Interviewer: What chemical problem does this site pose?

Designer: The target, a Rop family plasmid primer RNA-binding protein from Salmonella enterica, presents a mostly helical surface mixing nonpolar side chains, hydroxyls and glutamates. An antibody must cover the greasy parts without stranding polar groups away from water. Structures here are computed, not measured, as is every verdict on whether a change helps, harms or maintains binding.

Interviewer: The target sequence is: MSEQVSKQLENVQKLNAVINALCCSWVELEGEEIETLLSVASEYGESIKSWLKNKAEGEKPENNQEGTL

The starting antibody Fv is: VH: QVQLVQSGAEVKKPGASVKVSCKASGYTFTSERIHWVRQAPGQGLEWMGYINPDSGGTSYHQNFKDRVTMTRDTSISTAYMELSRLRSDDTAVYYCARIDKSSPSINWLAIWGQGTTVTVSS VL: DIVMSQSPSSLSASVGDRVTITCKSSQSLFFSLFGKNFFAWYQQKPGKSPKLLIYWASNLESGVPDRFSGSGSGTDFTLTISSLQPEDFATYYCQQKLKYITFGQGTKLEIK

A model of the two together, with the target as the first chain:
Amino acid sequence: MSEQVSKQLENVQKLNAVINALCCSWVELEGEEIETLLSVASEYGESIKSWLKNKAEGEKPENNQEGTL
Amino acid sequence: QVQLVQSGAEVKKPGASVKVSCKASGYTFTSERIHWVRQAPGQGLEWMGYINPDSGGTSYHQNFKDRVTMTRDTSISTAYMELSRLRSDDTAVYYCARIDKSSPSINWLAIWGQGTTVTVSS
Amino acid sequence: DIVMSQSPSSLSASVGDRVTITCKSSQSLFFSLFGKNFFAWYQQKPGKSPKLLIYWASNLESGVPDRFSGSGSGTDFTLTISSLQPEDFATYYCQQKLKYITFGQGTKLEIK
């Protein structure tokens, strides 16, 4: 439990690190690099969102890991 | 239990189109991008692009931009890759792939479909 | 596109050998403000999908034996197998994801 929360805290930290790096350096990056860095940030964000969604649903006896479709 | 299951082998003539499907299960389909990667016989891996199933937004490699269309149907948790104006050098195994959210390797393609063989022959 | 050049294209080795495969990128893959190299290694056996081995240049994927290691930064990267096992005979691909995604052409590792 606490290890899973720790993992999601790390994902938030990595998301913020990518955003901060973009804020500091976007003028010097090519569009493809910016797209990649935005994609990496998005992957962290989607993982956090998915985990939180499962936790909210997983507090019920009939929850499954598939979430909503 | 996360799985990507692809459609079966296809044989096409030059000039035709092919549409490969990738059905996702064991996770929330809209939460992860689906990438497409192909491999010609005896050759290396070639990334084609991805689709974000939530928004439908895509990013295509320049080599495929004019011929590839990636779509999805969220009601059946399925992504599609359509390649038009096929040539014999499009003969390849086509893979769908995604990241593994349960791993520290979250930014990297760790979960792959079984591959779909597409043969283009005159 | 960032070009990924692997060396050698193929090699033959015996069980127990130490094996080194290299990959060179045409541009640096190190993004200093993030502190990461946008680089990975994959293994592929005949008829199978690729398997992620190493991510962020040096991190071992879960379930991958610790005889595999990755090193390097910037433009030069190395995959090392410290003591080759029968199941390690495969083709190995490097990958960058700093500008879209490109793979190296592959290194085929064969039994001697």
């Amino acid at each position: 439990m606490s290890e899973q929360v720790s993992k999601q805290l790390e994902n938030v930290q990595k998301l913020n690190a990518v955003i901060n790096a973009l804020c500091c350096s976007w003028v010097e990056l090519e569009g493809e690099e910016i797209e990649t860095l935005l994609s990496v940030a998005s992957e962290y964000g989607e993982s956090i969102k998915s985990w939180l969604k499962n936790k909210a649903e997983g507090e019920k006896p009939e929850n499954n890991q598939e979430g909503t479709l | 239990q996360v799985q990507l299951v692809q459609s079966g082998a296809e044989v096409k003539k030059p000039g035709a189109s092919v549409k490969v499907s990738c059905k996702a299960s064991g996770y929330t389909f809209t939460s992860e991008r689906i990438h497409w990667v192909r491999q010609a016989p005896g050759q290396g891996l070639e990334w084609m692009g991805y689709i974000n199933p939530d928004s439908g937004g895509t990013s295509y490699h320049q080599n495929f931009k004019d011929r590839v269309t990636m779509t999805r149907d969220t009601s059946i948790s399925t992504a599609y890759m359509e390649l038009s104006r096929l040539r014999s050098d499009d003969t390849a195994v086509y893979y769908c792939a995604r990241i593994d959210k349960s791993s520290p390797s979250i930014n990297w393609l760790a979960i792959w479909g079984q591959g779909t063989t597409v043969t283009v022959s005159s | 596109d960032i070009v990924m050049s692997q060396s050698p294209s193929s090699l033959s080795a015996s069980v127990g050998d130490r094996v080194t495969i290299t990959c060179k990128s045409s541009q640096s893959l190190f993004f200093s403000l993030f502190g990461k190299n946008f680089f990975a290694w994959y293994q592929q056996k005949p008829g199978k999908s690729p398997k992620l081995l190493i991510y962020w240049a040096s991190n071992l994927e879960s379930g991958v034996p610790d005889r595999f290691s990755g090193s390097g930064s910037g433009t030069d990267f190395t995959l090392t197998i410290s003591s080759l096992q029968p199941e390690d005979f495969a083709t190995y691909y490097c990958q960058q994801k700093l500008k879209y995604i490109t793979f190296g052409q592959g290194t085929k590792l064969e039994i001697k």

Numbering is sequential along each chain. H: and L: mark the heavy and light chains, and target residues have no prefix. Each step is compared with the parent, the best design so far. What happens with H:p.Glu32Gly and L:p.Leu98Lys?

Designer: H:Glu32 has no stable contact, while the L:Leu98 backbone hydrogen-bonds to Thr36. The pair underperforms in silico. No reliable binding mode emerges, so contacts cannot explain the result.

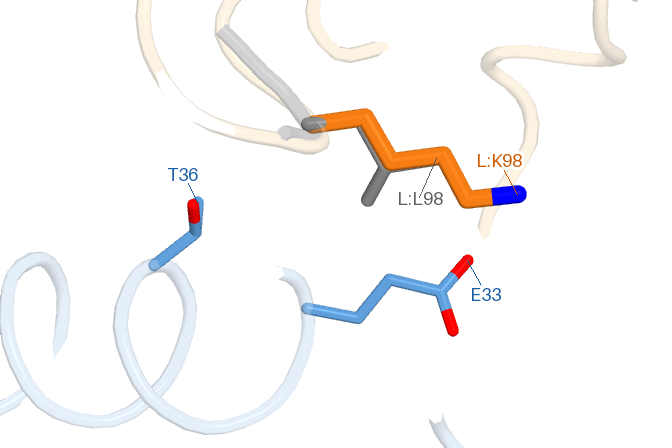
L:p.Leu98Lys is overlaid on the parent's pose near Glu33 and Thr36, with the old side chain gray, the new orange and target residues blue. Throughout, dashed lines are the polar contacts of just the one model drawn; a bond that most other predictions lack is treated as absent in the text.

Interviewer: And L:p.Leu33Val with L:p.Lys99Ala?

Designer: L:Leu33 rests on Ala21; L:Lys99 forms a salt bridge with Glu30 and lies against Glu32 and Glu33. This variant underperforms in silico and cannot be placed confidently. Shortening either side chain could cost contacts.

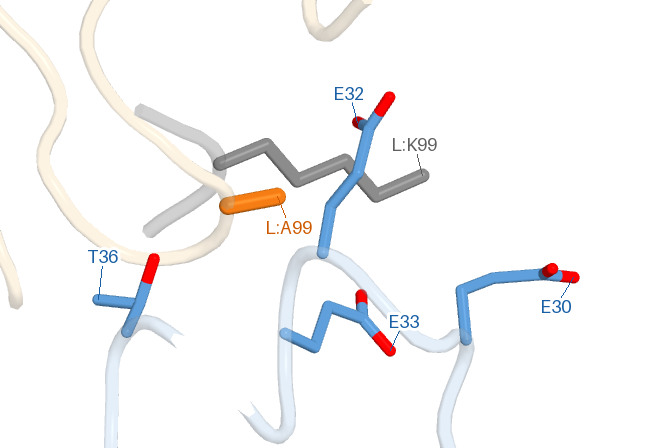
L:p.Lys99Ala is shown with Glu30, Glu32 and Glu33.

Interviewer: What about H:p.Lys101Arg with L:p.Tyr100Gly?

Designer: H:Lys101 hydrogen-bonds to Ser50, and L:Tyr100 leans on Glu32. In silico, the combination underperforms, leaving the pose uncertain. Losing the ring may remove useful packing, though neither change is isolated.

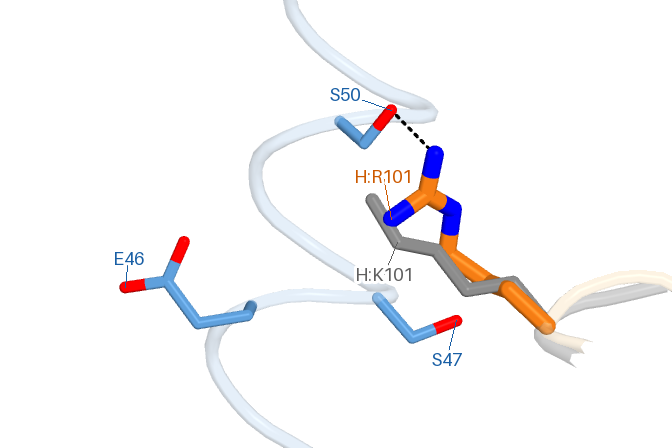
H:p.Lys101Arg appears beside Glu46, Ser47 and Ser50.

Interviewer: Suppose H:p.Lys101Arg accompanies H:p.Asn107Ser?

Designer: Besides the lysine's bond to Ser50, this involves H:Asn107, which hydrogen-bonds to Glu43 and Tyr44 and nestles against that tyrosine. The step underperforms in silico. There is no dependable pose, but serine may be too short to reach both partners.

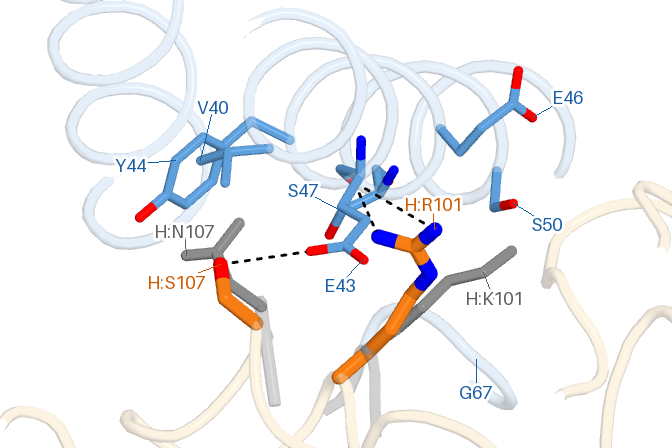
H:p.Lys101Arg and H:p.Asn107Ser are drawn with Glu43, Tyr44 and Ser50.

Interviewer: How do H:p.Gly26Asp and H:p.Asn107Phe fare?

Designer: H:Gly26 lacks a steady partner, whereas H:Asn107 bonds to Glu43 and Tyr44. Together the changes underperform in silico, with no clear placement. Phenylalanine cannot supply the amide's hydrogen bonds, which may contribute.

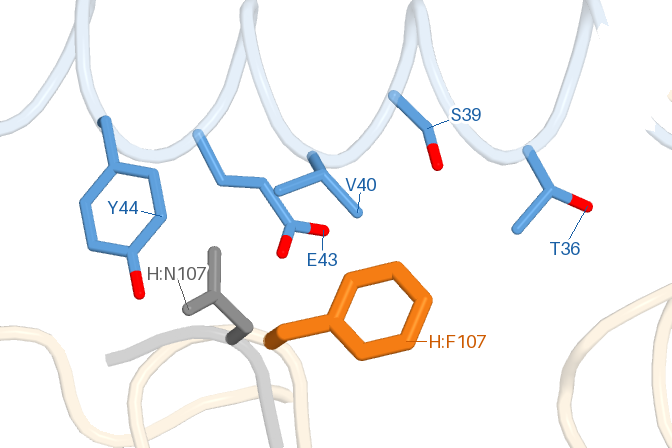
H:p.Asn107Phe is shown near Val40, Glu43 and Tyr44.

Interviewer: And H:p.Tyr50Phe alone?

Designer: H:Tyr50 only grazes Glu35 and Ser39. Phenylalanine underperforms in silico, and its pose is unresolved. Since only the hydroxyl is removed, that group probably matters beside these polar residues.

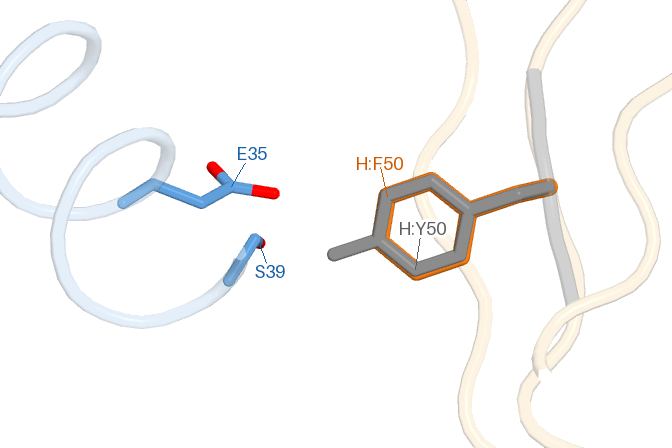
H:p.Tyr50Phe is overlaid on the parent's pose beside Glu35 and Ser39.

Interviewer: What of H:p.Thr28His with H:p.Ser103Tyr?

Designer: H:Thr28 makes no lasting contact, and H:Ser103 just brushes Lys7. This pair underperforms in silico. No trustworthy pose results, and such sparse contacts offer no explanation.

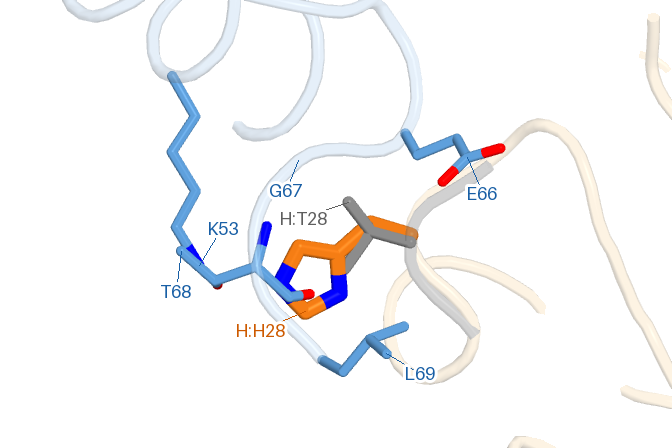
H:p.Thr28His is overlaid on the parent's pose with Lys53, Glu66 and Leu69.

Interviewer: What does L:p.Lys97Arg do?

Designer: L:Lys97 forms a salt bridge with Glu43. Arginine outperforms it in silico and is carried forward, replacing the starting design as parent. The bridge persists; arginine's longer reach and broader charged group may suit the carboxylate better.

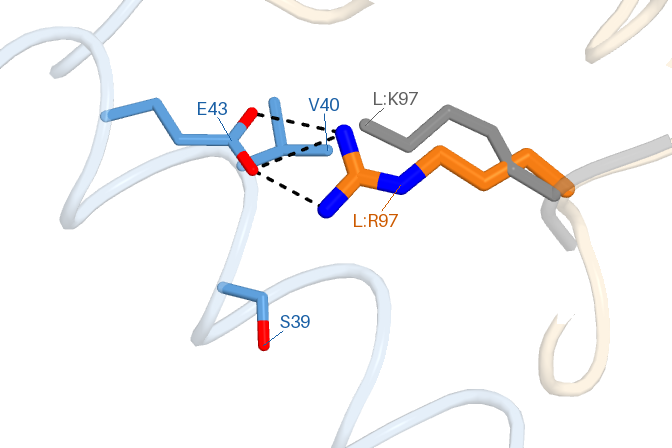
L:p.Lys97Arg appears with Ser39, Val40 and Glu43.

Interviewer: And H:p.Tyr50Asp with H:p.Ile99Ala?

Designer: In this parent, H:Tyr50 hydrogen-bonds to Glu35 and H:Ile99 presses against Glu43. The variant underperforms badly in silico, without a credible pose. Aspartate may repel Glu35, while alanine may leave a gap.

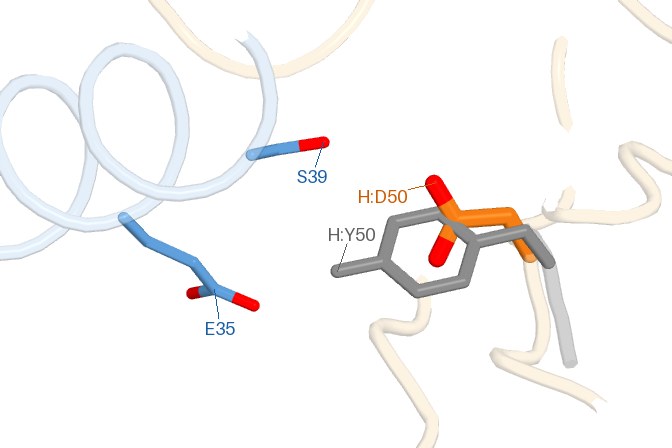
H:p.Tyr50Asp is shown beside Glu35 and Ser39.

Interviewer: How about L:p.Arg97Lys with L:p.Leu98Trp?

Designer: L:Arg97 pairs with Glu43; L:Leu98 touches Glu33 and bonds through its backbone to Thr36. In silico, this step underperforms. The pose changes: L:Lys97 hydrogen-bonds to the backbones of Val27 and Gly31, while L:Trp98 makes backbone bonds with Gly31 and Glu32 and packs against both and Glu35. Losing arginine, adding bulk, or both may unsettle the earlier arrangement.

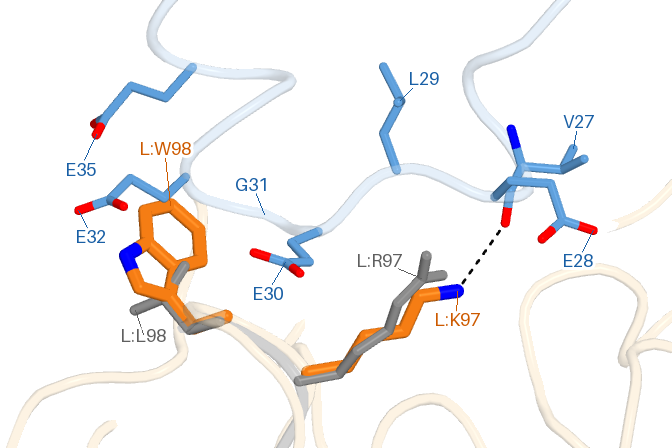
L:p.Leu98Trp and L:p.Arg97Lys appear near Val27, Gly31 and Glu32, with the parent overlaid on the new pose.

Interviewer: What follows from H:p.Ser59Asn and L:p.Phe34Leu?

Designer: H:Ser59 hydrogen-bonds to Glu35, and L:Phe34 covers Ala17 and Val18. The pair outperforms the parent in silico, so both stay. H:Asn59 keeps the bond and adds packing against Glu35; L:Leu34 reaches Ala21 as well as Ala17 and Val18. A closer fit at either site could be responsible.

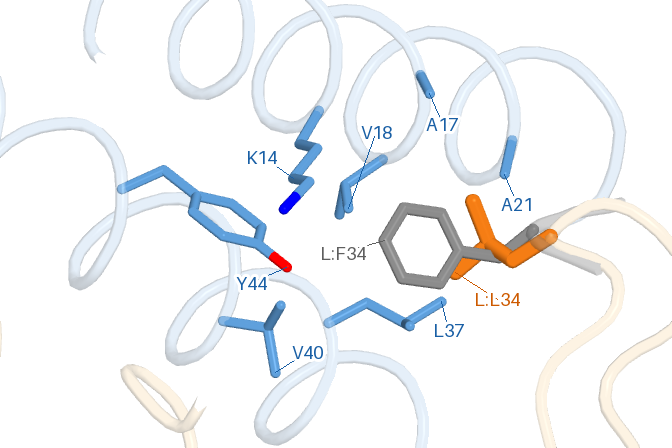
L:p.Phe34Leu is drawn with Ala17, Val18 and Ala21.

Interviewer: And H:p.Asn107Ser with L:p.Tyr100Asp?

Designer: H:Asn107 engages Glu43 and Tyr44, while L:Tyr100 lies against Glu32. The variant underperforms by a wide margin in silico and has no settled pose. Lost hydrogen bonds and an acid facing Glu32 are both plausible causes.

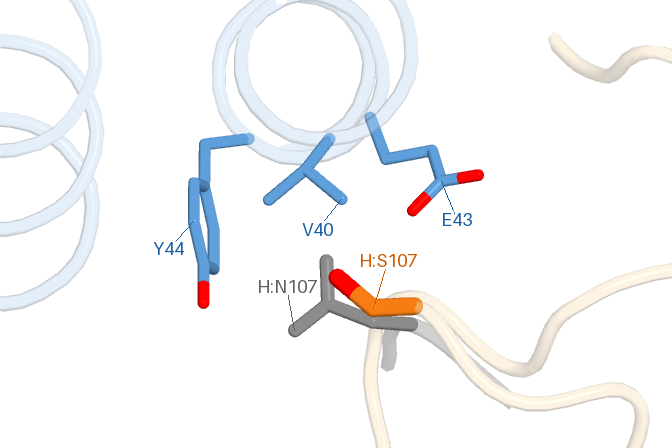
H:p.Asn107Ser is overlaid on the parent's pose near Val40, Glu43 and Tyr44.

Interviewer: What about L:p.Lys99Leu alone?

Designer: L:Lys99 bridges to Glu30 and runs alongside Glu32 and Glu33. Leucine underperforms sharply in silico, with no reliable placement. It offers hydrocarbon without charge, suggesting that this acidic patch favors a positive partner.

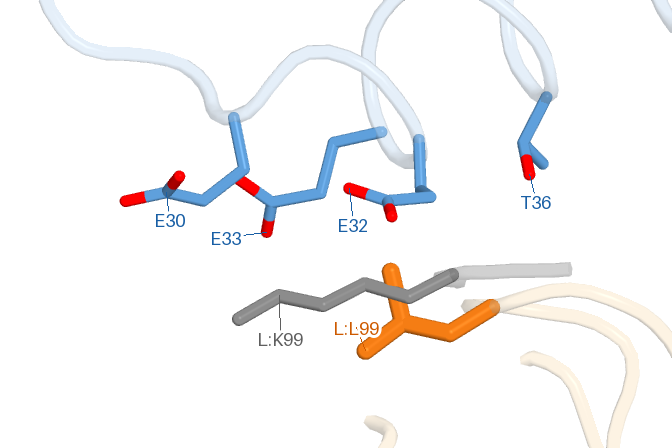
L:p.Lys99Leu appears among Glu30, Glu32 and Glu33.

Interviewer: How do H:p.Arg33Leu and H:p.Tyr50Thr compare?

Designer: H:Arg33 hydrogen-bonds to Ser39 and Ser42, and H:Tyr50 to Glu35 and Ser39. In silico, the replacements greatly underperform. H:Leu33 scarcely reaches Ser39, and H:Thr50 has no steady contact. New bonds from the H:Lys101 backbone to Ser47 and from L:Arg97 to Ser39 apparently cannot replace the lost network.

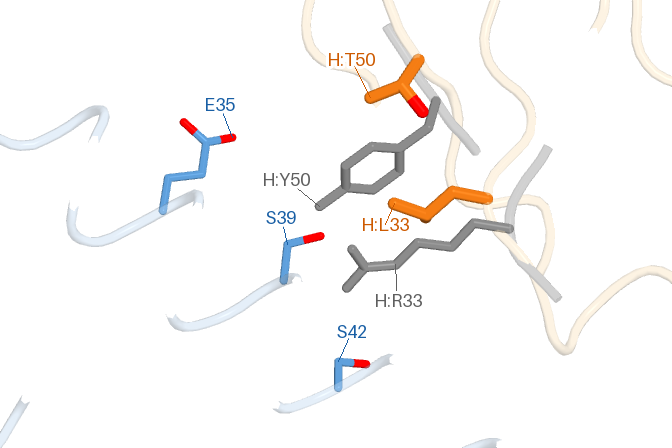
H:p.Arg33Leu and H:p.Tyr50Thr are shown with Glu35, Ser39 and Ser42.

Interviewer: And H:p.Ile106Leu with L:p.Leu98Lys?

Designer: H:Ile106 sits against Tyr44, and the L:Leu98 backbone bonds to Thr36. This combination outperforms in silico and becomes the parent. H:Leu106 contacts both Glu43 and Tyr44; L:Lys98 keeps the backbone bond and adds packing and a salt bridge with Glu33. Elsewhere, H:Lys101 trades its Ser50 bond for a backbone bond to Ser47, and L:Phe31 leaves Ala21. Either change may help. The same lysine accompanied a loss in the first step, so context appears to matter.

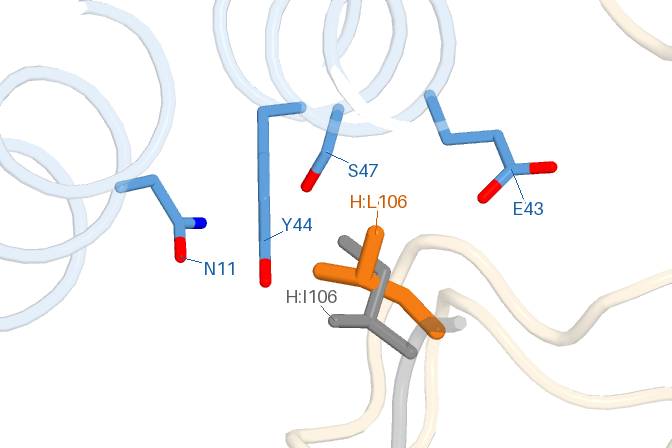
H:p.Ile106Leu is drawn beside Glu43, Tyr44 and Ser47.

Interviewer: What happens with H:p.Lys101Arg and L:p.Lys99Ser?

Designer: H:Lys101 contacts Ser47 and Ser50, while L:Lys99 pairs with Glu30. The step underperforms in silico. H:Arg101 preserves its predecessor's contacts, but L:Ser99 loses the bridge and merely skims Glu32, Glu33 and Thr36, making it the likelier cause.

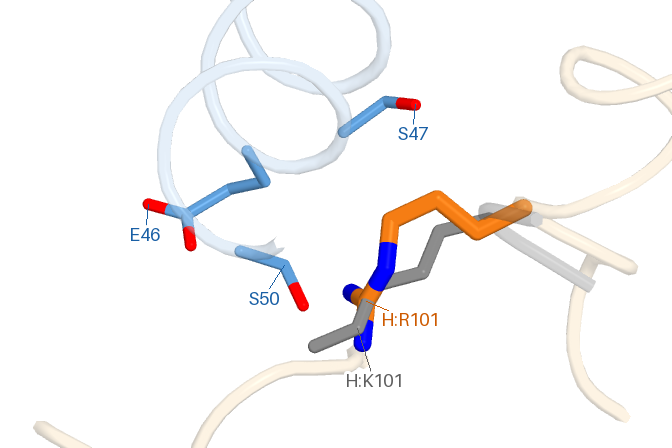
H:p.Lys101Arg is shown with Glu46, Ser47 and Ser50.

Interviewer: And L:p.Arg97Asn with L:p.Lys99Thr?

Designer: The old residues form salt bridges with Glu43 and Glu30, respectively. Their replacements underperform heavily in silico, yielding no convincing pose. Removing both positive charges probably spoils the match to this acidic surface.

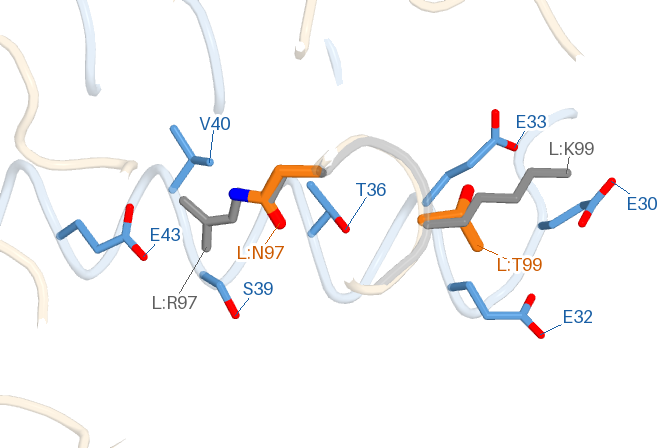
L:p.Lys99Thr and L:p.Arg97Asn are overlaid on the parent's pose near Glu30, Glu33 and Glu43.

Interviewer: What does H:p.Leu106Asn do?

Designer: H:Leu106 rests against Glu43 and Tyr44. Asparagine underperforms it in silico. It retains Tyr44 and hydrogen-bonds to Asn11, but loses the Glu43 packing. H:Arg33 gains a bond to Ser42 and a bridge to Glu43, H:Asp54 pairs with Lys49, and H:Lys101 loses its Ser47 bond. The added polar contacts may not repay the cost of shedding water and giving up nonpolar packing.

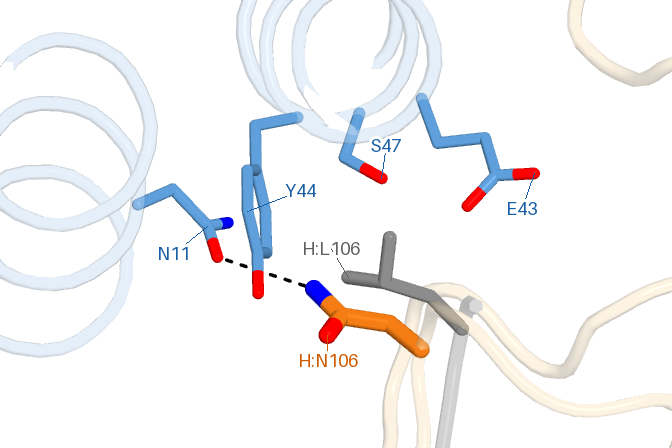
H:p.Leu106Asn appears with Asn11, Glu43 and Tyr44.

Interviewer: Which design ranks highest overall?

Designer: The one carrying L:p.Lys97Arg, H:p.Ser59Asn, L:p.Phe34Leu, H:p.Ile106Leu and L:p.Leu98Lys. It far outperforms the start in silico, with a confidently predicted interface.

Its sequence is: VH: QVQLVQSGAEVKKPGASVKVSCKASGYTFTSERIHWVRQAPGQGLEWMGYINPDSGGTNYHQNFKDRVTMTRDTSISTAYMELSRLRSDDTAVYYCARIDKSSPSLNWLAIWGQGTTVTVSS VL: DIVMSQSPSSLSASVGDRVTITCKSSQSLFFSLLGKNFFAWYQQKPGKSPKLLIYWASNLESGVPDRFSGSGSGTDFTLTISSLQPEDFATYYCQQRKKYITFGQGTKLEIK

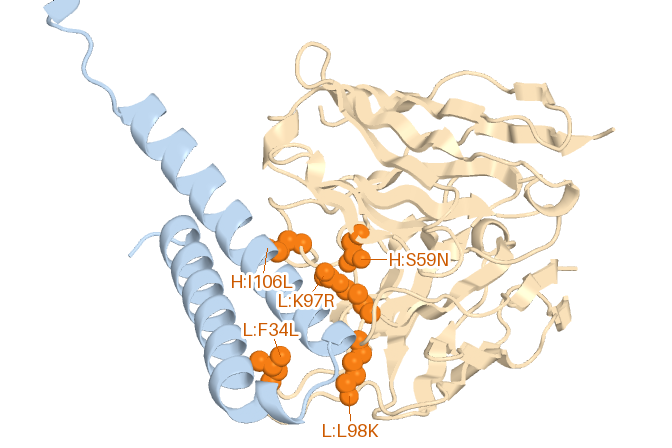
The whole complex shows the target in pale blue, the binder in pale orange and side chains differing from the start as orange spheres.

Interviewer: What does this target want from a binder?

Designer: The predictions favor positive side chains facing its glutamates: L:Arg97 at Glu43, L:Lys99 at Glu30 and, less certainly, L:Lys98 at Glu33. They also favor hydrogen-bonding groups with sufficient reach: H:Arg33 to Ser39, H:Tyr50 and H:Asn59 to Glu35, and H:Asn107 to Glu43 and Tyr44.

Packing completes the modelled interface. L:Leu33 and L:Leu34 cover the patch around Ala21, L:Phe31 and L:Phe38 meet Leu37, L:Tyr100 lies on Glu32, and H:Ile99 and H:Leu106 flank Glu43. Many of these preferences rest on paired changes or contacts alone.

Single changes argue against removing the H:Tyr50 hydroxyl, replacing L:Lys99 with a neutral residue or making H:Leu106 polar. Paired changes also caution against placing acids opposite glutamates or giving up the H:Asn107 amide. Extra contacts alone do not guarantee stronger predicted binding.